Target, tRNA threonylcarbamoyladenosine biosynthesis protein TsaE: MGVQEQIVYIKNEHDTEEFGMKLASSLEPGDIVALIGDLGTGKTTLTKYIAKGLGVTENIDSPTFNIVKEHKSGIIPLFHFDVYRLSSGDELLDIGADEYFYSDGVCIIEWADIVADVVPEKAKVILIEYGEKQGERIYRCIF
Starting binder, a 70-residue minibinder: SEEELRRLAREETREIREYIRKARERGHEDPEVERRKERVRQYGFYYYYLNRDYEDFREAYRELLEVLRQ

Backbone model:
Amino acid sequence: MGVQEQIVYIKNEHDTEEFGMKLASSLEPGDIVALIGDLGTGKTTLTKYIAKGLGVTENIDSPTFNIVKEHKSGIIPLFHFDVYRLSSGDELLDIGADEYFYSDGVCIIEWADIVADVVPEKAKVILIEYGEKQGERIYRCIF
Amino acid sequence: SEEELRRLAREETREIREYIRKARERGHEDPEVERRKERVRQYGFYYYYLNRDYEDFREAYRELLEVLRQ
């Protein structure tokens, strides 16, 4: 059975919010969202809107130095990863990431390509690209 | 087709390996090399998940990852 990609054209931040809220409504306990894209493409901005859709009330900042941050205020626990500073999946497993990946929460992993060797096969993937005009993005999605 | 996807993945691996080799022959770290490696890793990850049901593609992707760690 083949997997199909979905291409979403994002014109502005309002489109990002709408996409993030819709994605959040479809997420279930145990889901993993892998976010891929260059610095500045909007991975954390999308994470903020997914978190908002899950009812998370605290501010969302990328946990670049802490690697993972737990957000339990919403309807499902949200575990937000930023693995930019890591060299491999072994470093991620050393902090117990497998307990998050196979938990009843939702994981969002920024820079998931860096730790590809430990990201579960069940992960949903969004590759964020710059669009043609300033402010535009293209989301390539595998759900 | 799985064979075509595997061929493209191996072709990309060969190209990045040669690109890295040429950059190293110049004797200096080159930020452009790191940026290209990042881009290849990101797209490789994406295509791995798009094609994860194909065993031959998984094998090619693991080889790509090893090259990118060099």
């Amino acid at each position: 059975m083949g997997v199909q990609e979905q291409i979403v054209y994002i014109k502005n931040e309002h489109d990002t919010e709408e996409f993030g809220m819709k994605l959040a409504s479809s997420l279930e306990p145990g889901d993993i969202v892998a976010l891929i894209g260059d610095l500045g493409t909007g991975k954390t901005t999308l994470t903020k809107y997914i978190a908002k859709g899950l009812g998370v009330t605290e501010n969302i900042d990328s946990p670049t130095f802490n690697i993972v941050k737990e957000h339990k205020s919403g309807i499902i626990p949200l575990f937000h990863f930023d693995v930019y500073r890591l060299s491999s999946g072994d470093e991620l497993l050393d902090i117990g990431a497998d307990e998050y990946f196979y938990s009843d929460g939702v994981c969002i992993i920024e820079w998931a390509d860096i730790v590809a060797d430990v990201v579960p096969e069940k992960a949903k993937v969004i590759l964020i690209e710059y669009g043609e005009k300033q402010g535009e993005r293209i989301y390539r999605c595998i759900f | 087709s799985e064979e075509e996807l595997r061929r493209l993945a191996r072709e990309e691996t060969r190209e990045i390996r040669e690109y890295i080799r040429k950059a190293r022959e110049r004797g200096h770290e080159d930020p452009e090399v790191e940026r290209r490696k990042e881009r290849v890793r990101q797209y490789g990850f994406y295509y791995y998940y798009l094609n994860r049901d194909y065993e031959d593609f998984r094998e090619a992707y693991r080889e790509l990852l090893e090259v990118l760690r060099q």

TsaE is a bacterial ATPase that takes part in making the t6A modification of tRNA. The binder meets it mainly through helix 2. In the starting model, F45 of the binder sits centrally, against target residues A34, I36, A112, D113, A116, V119 and V125. Binder residues Y43, Y46, Y48, Y49 and L50 cover the neighboring surface, which includes E5, L127, E129, E121, R140 and I142 of the target. Toward one edge, binder E38, R41 and Q42 face target G37, D38, D113 and I114. Binder R52, in the loop after helix 2, and R69, on helix 3, reach E121 and D117 of the target. All structures and binding effects described here are computed estimates, and none has been tested by experiment.

Trial 1 combines the mutations E38D, R41E and Y46P, all on helix 2. In the working design, E38 lies near target D38, a like charge. R41 forms a salt bridge with D113 and rests against I114, while Y46 hydrogen-bonds to E5 and covers L127, R140 and I142. The triple variant binds the target much worse, probably. The model no longer places the binder with confidence, so no new contacts can be read. R41E puts a negative charge where the target is acidic, and proline tends to disrupt helices; either could contribute, but the trial does not separate them.

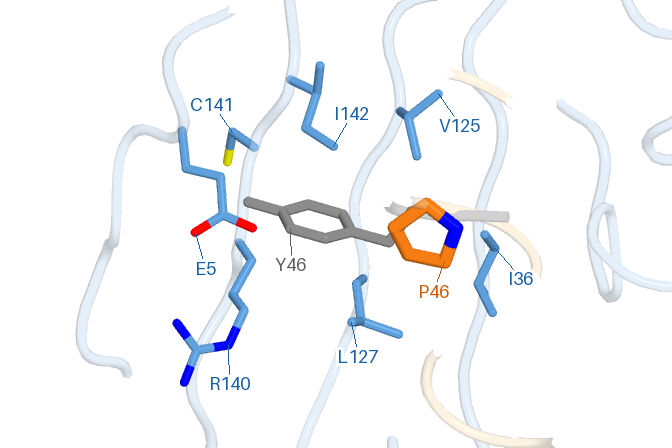
Close-up of Y46P, with the old side chain in gray, the new one in orange and target residues E5, I36, V125, L127, R140, C141 and I142 in blue. Here and below, any dashes link polar atoms that lie close in one sampled model; the text goes by what most predictions agree on, which may be fewer bonds.

Trial 2 combines Q42W, F45D and Y48H on helix 2. Q42 hydrogen-bonds to D38 and to the backbone of G37, F45 fills the mostly nonpolar central site, and Y48 contacts E121 with a hydrogen bond. All told, the triple variant is predicted to bind the target far more weakly. Its pose is too uncertain to give contacts. A charged aspartate among alanines, valines and an isoleucine is a likely contributor, though the three effects cannot be told apart.

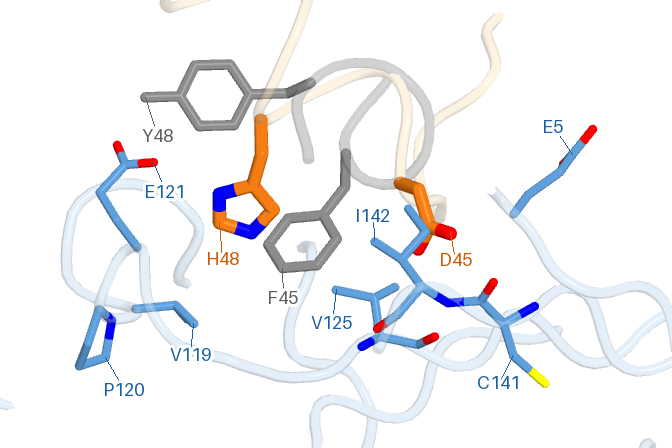
Close-up of F45D and Y48H laid onto the earlier design's pose, with target residues E5, V119, P120, E121, V125, C141 and I142.

Trial 3 makes one mutation, E38H, at the helix 2 position whose glutamate lies near target D38. Checked in silico, E38H looks like a large binder downgrade. No reliable placement remains to show what H38 touches. The old contacts do not explain the loss, since taking a negative charge away from D38 would, if anything, be expected to help.

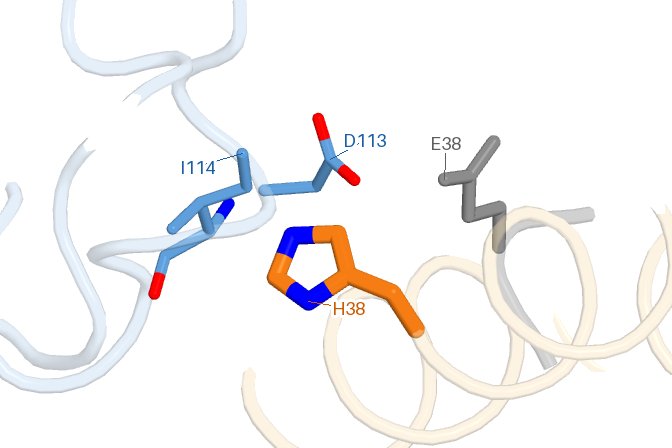
Close-up of E38H laid onto the earlier design's pose, with target residues D113 and I114.

Trial 4 makes the mutation F45Q. The phenylalanine lies at the center of the helix 2 contact, against A34, I36, A112, D113, A116, V119 and V125 of the target. The F45Q variant binds the target much worse, probably. The modelled complex loses its definition, leaving no contacts for Q45. The likely reason is polarity: glutamine's amide is a poor substitute for an aromatic ring on a largely nonpolar surface.

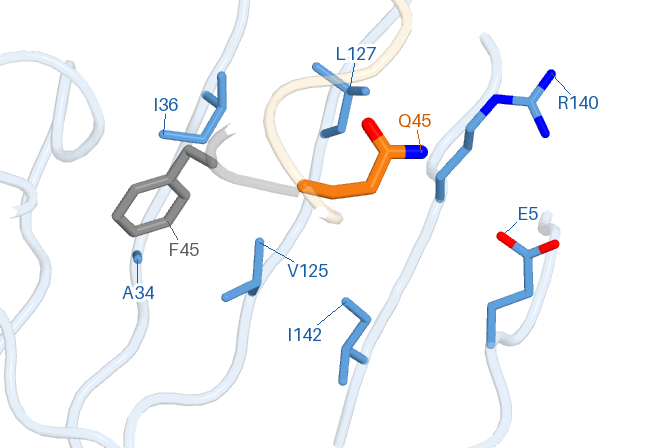
Close-up of F45Q laid onto the earlier design's pose, with target residues E5, A34, I36, V125, L127, R140 and I142.

Trial 5 combines Q42R, Y43H and Y46G on helix 2. Q42 bonds to D38 and the G37 backbone. Y43 lies on L127 and hydrogen-bonds to E129, and Y46 spans E5, L127, R140 and I142. All told, this variant is predicted to bind the target far more weakly. No trustworthy pose emerges. Y46G removes an entire aromatic side chain, which probably costs contact, but the shares of the other two mutations are unknown.

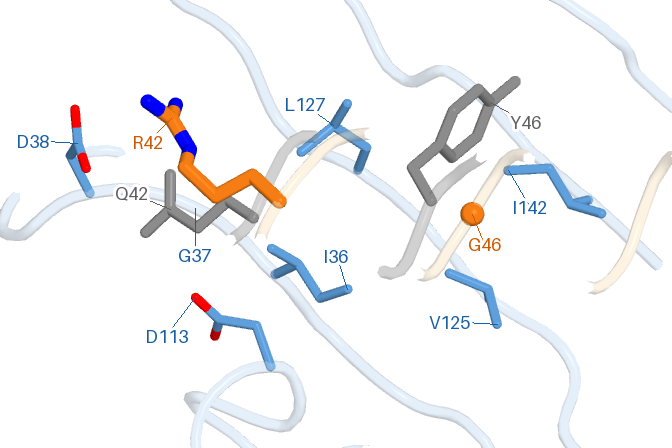
Close-up of Q42R and Y46G, with target residues I36, G37, D38, D113, V125, L127 and I142.

Trial 6 makes the mutation Y46R alone. The tyrosine hydrogen-bonds to target E5 and lies over L127, R140 and I142. In silico, Y46R looks like a large binder downgrade. The new side chain's contacts cannot be assigned, because the binder's placement is uncertain. Arginine could in principle pair with E5, but it would also bring positive charge toward target R140, a plausible cause of the loss.

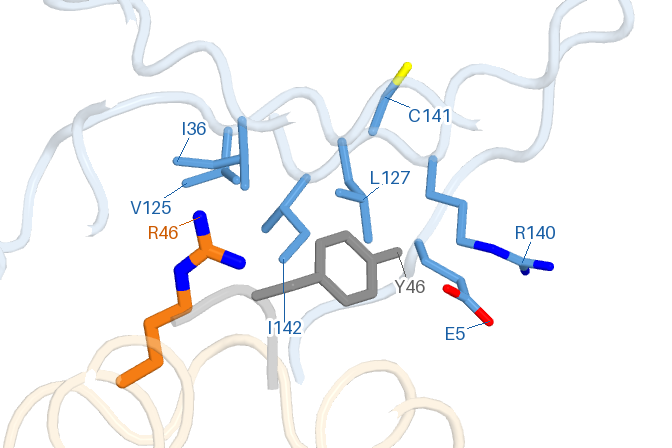
Close-up of Y46R laid onto the earlier design's pose, with target residues E5, I36, V125, L127, R140, C141 and I142.

Trial 7 makes the mutation L5R near the start of helix 1, where the leucine has no steady contact with the target. The L5R variant binds the target much better, probably. R5 only grazes target V3, and binder Y43 loses its packing on E129. These contacts are too small to explain so large a gain. Replacing an exposed leucine with a charged, soluble residue may help the binder itself, but that is a guess. L5R is carried forward, and the working design is now the start plus L5R.

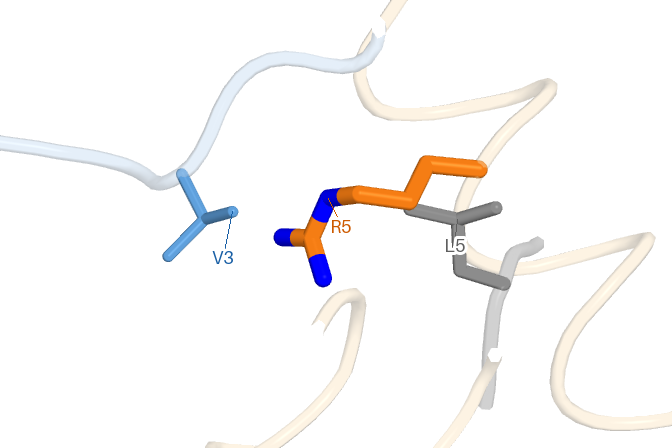
Close-up of L5R, with the old binder laid onto the new pose and target residue V3 drawn.

Trial 8 returns to the center of helix 2 with F45W. The phenylalanine still occupies the site formed by A34, I36, A112, D113, A116, V119 and V125. All told, the F45W variant is predicted to bind the target far more weakly. The model gives no dependable position for W45. Tryptophan is also aromatic, so its greater size is the likelier problem.

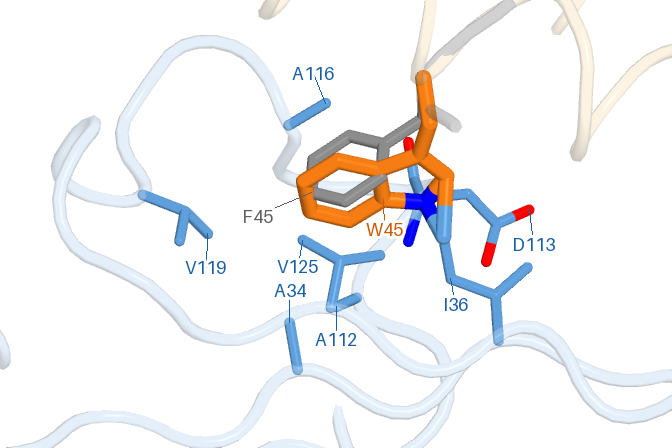
Close-up of F45W, with target residues A34, I36, A112, D113, A116, V119 and V125.

Trial 9 makes the mutation E38Q, which keeps the side chain's approximate size but removes its charge. The glutamate lies near target D38. Checked in silico, E38Q looks like a large binder downgrade. Again the binder cannot be placed with confidence. The loss of like-charge repulsion would predict the opposite, so the contacts leave this result unexplained.

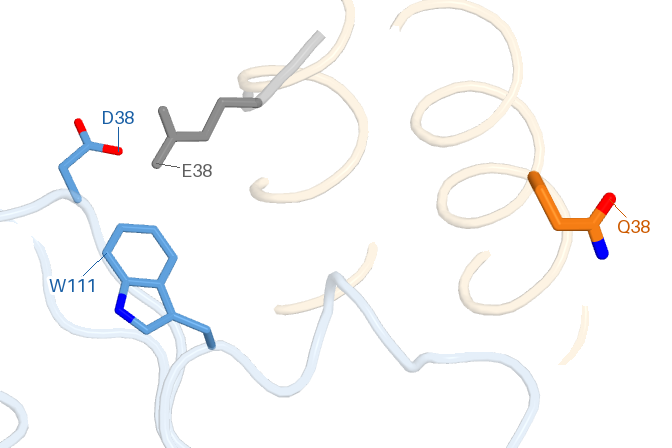
Close-up of E38Q laid onto the earlier design's pose, with target residues D38 and W111.

Trial 10 combines Q42E, F45L and L50E on helix 2. Q42 bonds to D38 and the G37 backbone, F45 fills the central site, and L50 rests on target E5 and I142. The triple variant binds the target much worse, probably. Its contacts cannot be read from an ill-defined pose. Two of the changes add negative charge near acidic target residues, which probably hurts, while the part played by F45L stays unresolved.

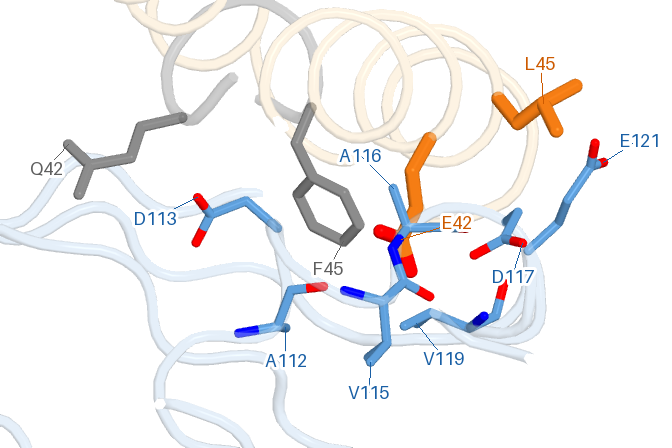
Close-up of F45L and Q42E laid onto the earlier design's pose, with target residues A112, D113, V115, A116, D117, V119 and E121.

Trial 11 combines R41L, F45A and Y46D on helix 2. R41 holds its salt bridge to D113, F45 fills the central site, and Y46 contacts E5, L127, R140 and I142. All told, this variant is predicted to bind the target far more weakly. No settled complex is left to inspect. The set removes a salt bridge and two aromatic rings, so lost contact is a reasonable explanation, without a ranking among the three.

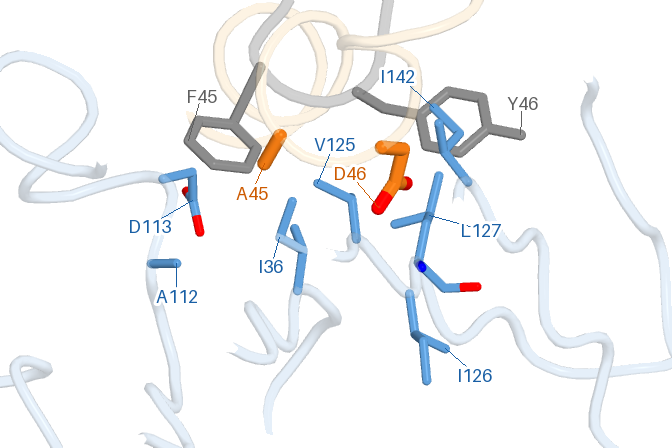
Close-up of F45A and Y46D laid onto the earlier design's pose, with target residues I36, A112, D113, V125, I126, L127 and I142.

Trial 12 makes the mutation Q42E alone. The glutamine packs on G37 and hydrogen-bonds to D38 and to the backbone of G37. In silico, Q42E looks like a binder downgrade, a plain one. This time the pose holds: E42 still packs on G37 and bonds to the backbone of D38, and binder L50 gains contact with V3. However, E42 now lies close to both D38 and D113, and repulsion between like charges probably accounts for the loss.

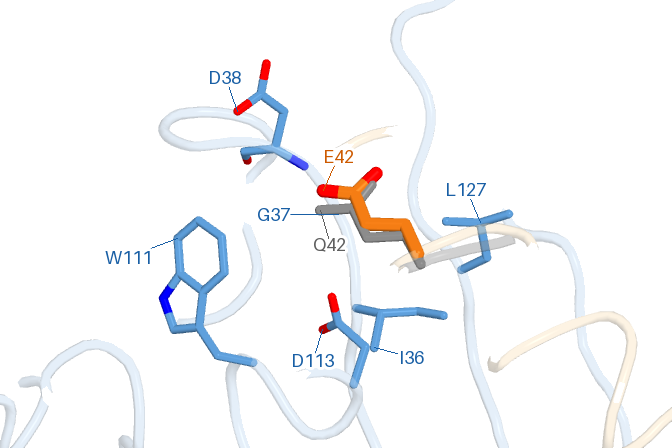
Close-up of Q42E, with target residues I36, G37, D38, W111, D113 and L127.

Trial 13 makes the mutation Y61R on helix 3, where the tyrosine makes only marginal contact with target A116. The Y61R variant binds the target worse, probably, by a clear but not drastic margin. R61 touches A116 just as lightly, so the contacts do not account for the change.

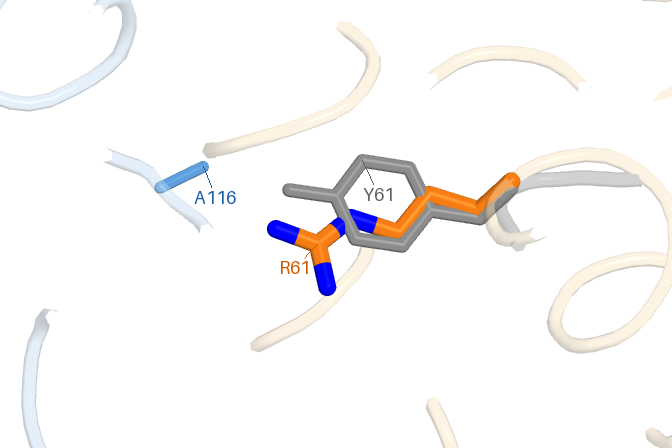
Close-up of Y61R, with target residue A116.

Trial 14 makes the mutation R52Y in the loop after helix 2. The arginine packs on target E121, forms a salt bridge with it and hydrogen-bonds to its backbone. All told, the R52Y variant is predicted to bind the target far more weakly. The binder's position is no longer well determined. Tyrosine has no positive charge to pair with E121, and that loss is the probable cause.

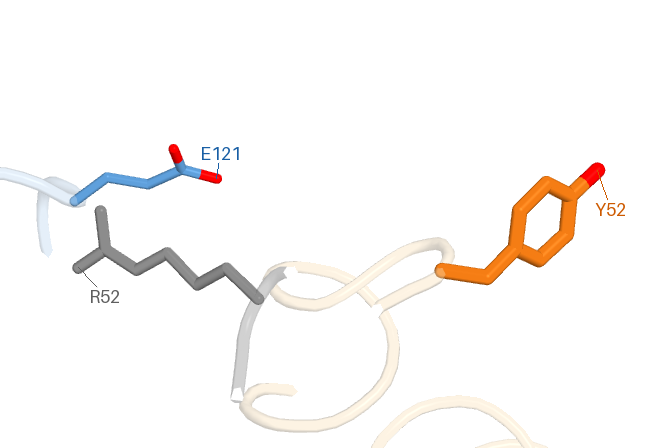
Close-up of R52Y laid onto the earlier design's pose, with target residue E121.

Trial 15 makes the mutation R41F on helix 2. The arginine packs on target D113 and I114 and forms a salt bridge with D113. Checked in silico, R41F looks like a large binder downgrade. F41 has only slight contact with D113, and a new contact between binder L65 and target D117 does not make up for it. The likely reason is the lost charge pairing, which phenylalanine cannot supply.

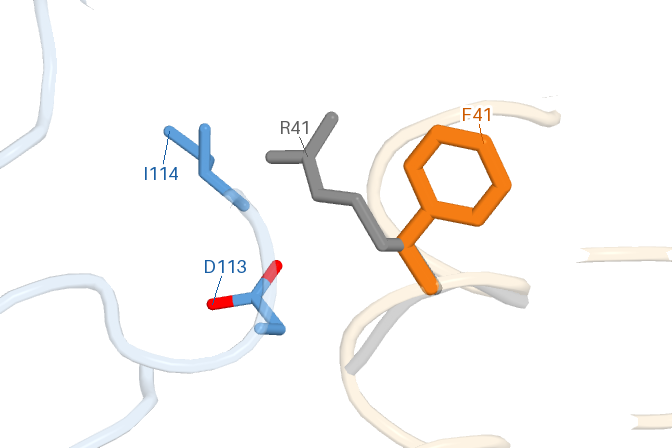
Close-up of R41F, with target residues D113 and I114.

Trial 16 combines E15K on helix 1 with E38Q and N51L on helix 2. E38 lies near target D38, while E15 and N51 have no steady target contact. The triple variant binds the target better, probably, by a plain margin. Q38 now hydrogen-bonds to D38, and binder L50 gains contact with V3 and Q4, although Q42 loses its own bond to D38. Exchanging a like charge for a hydrogen bond may help, but E38Q alone fared far worse in trial 9, so the gain cannot be credited to any one mutation. All three are carried forward, and the working design is now the start plus L5R, E15K, E38Q and N51L.

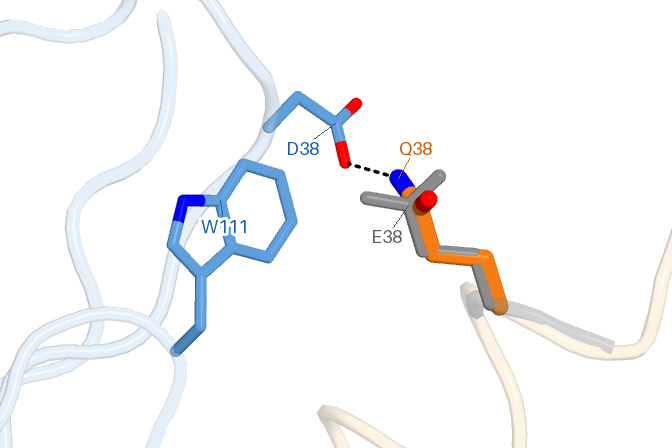
Close-up of E38Q, with target residues D38 and W111.

Trial 17 makes the mutation E59R on helix 3, at a position without steady target contact. All told, the E59R variant is predicted to bind the target about as strongly as before. R59 also stays clear of the target, which fits the small effect, though binder Q38 gains packing on W111. The mutation is not kept.

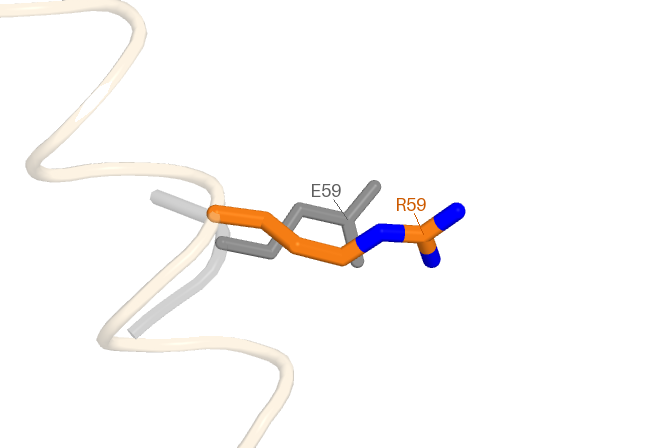
Close-up of E59R, where no target residue is close enough to be drawn.

Trial 18 makes the mutation R5K on helix 1. In the working design, R5 hydrogen-bonds to the backbone of target V3. In silico, R5K looks like a wash. K5 makes the same bond, and both side chains are long and positively charged, which probably explains the tie. The working design keeps R5.

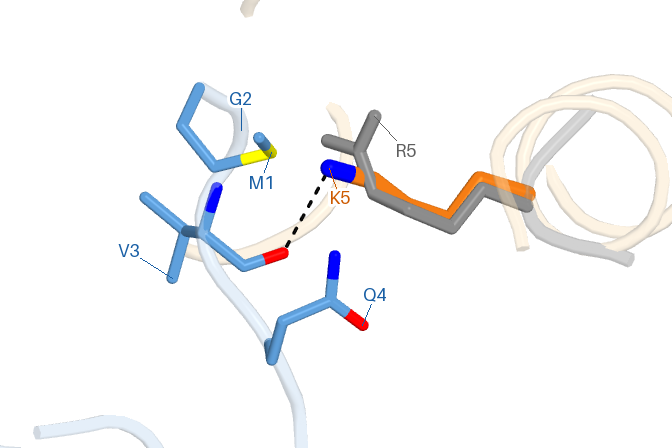
Close-up of R5K, with target residues M1, G2, V3 and Q4.

The best design overall is therefore the start plus L5R, E15K, E38Q and N51L, predicted to bind far better than the start: SEEERRRLAREETRKIREYIRKARERGHEDPEVERRKQRVRQYGFYYYYLLRDYEDFREAYRELLEVLRQ

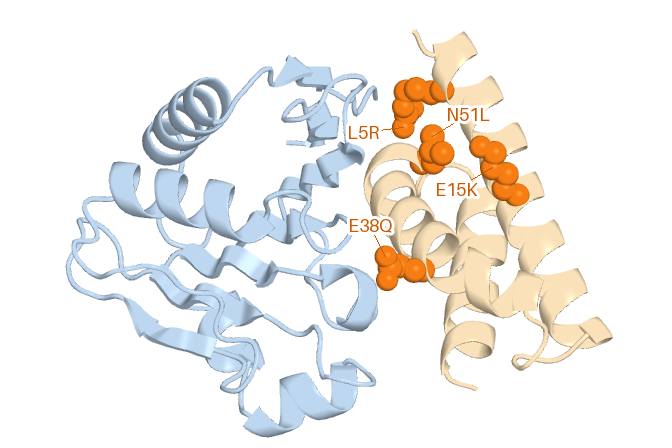
The whole final complex, with the target in pale blue, the binder in pale orange and the side chains that differ from the start as orange spheres.

For this target, the predictions favor a binder helix that sets an aromatic residue into the site lined by A34, I36, A112, A116, V119 and V125. Phenylalanine at 45 is the best choice seen: glutamine and tryptophan each fail alone, and aspartate, leucine and alanine fail only in combinations, so their own effects are less certain. Tyrosine suits position 46, where it reaches E5, L127, R140, C141 and I142. Arginine fails there alone, and proline, glycine and aspartate appear only in losing combinations.

The acidic rim favors positive or neutral polar partners. Arginine at 41 pairs with D113, and arginine at 52 engages E121; aromatic replacements at either position are predicted to be costly. Position 42 favors neutral glutamine over glutamate, which comes too close to D38 and D113. Position 38 remains uncertain, because glutamine is harmful alone yet present in the best combination. Tyrosines at 43, 48 and 49 also make contacts in the final model, but no trial isolates them.

At the edge, position 5 favors arginine or lysine over leucine, although the contacts explain little of the gain. Tyrosine at 61 is preferred to arginine for reasons the model does not show, and position 59 appears tolerant. The main things to avoid are added negative charge beside D38 and D113, and polar or oversized side chains at the central site.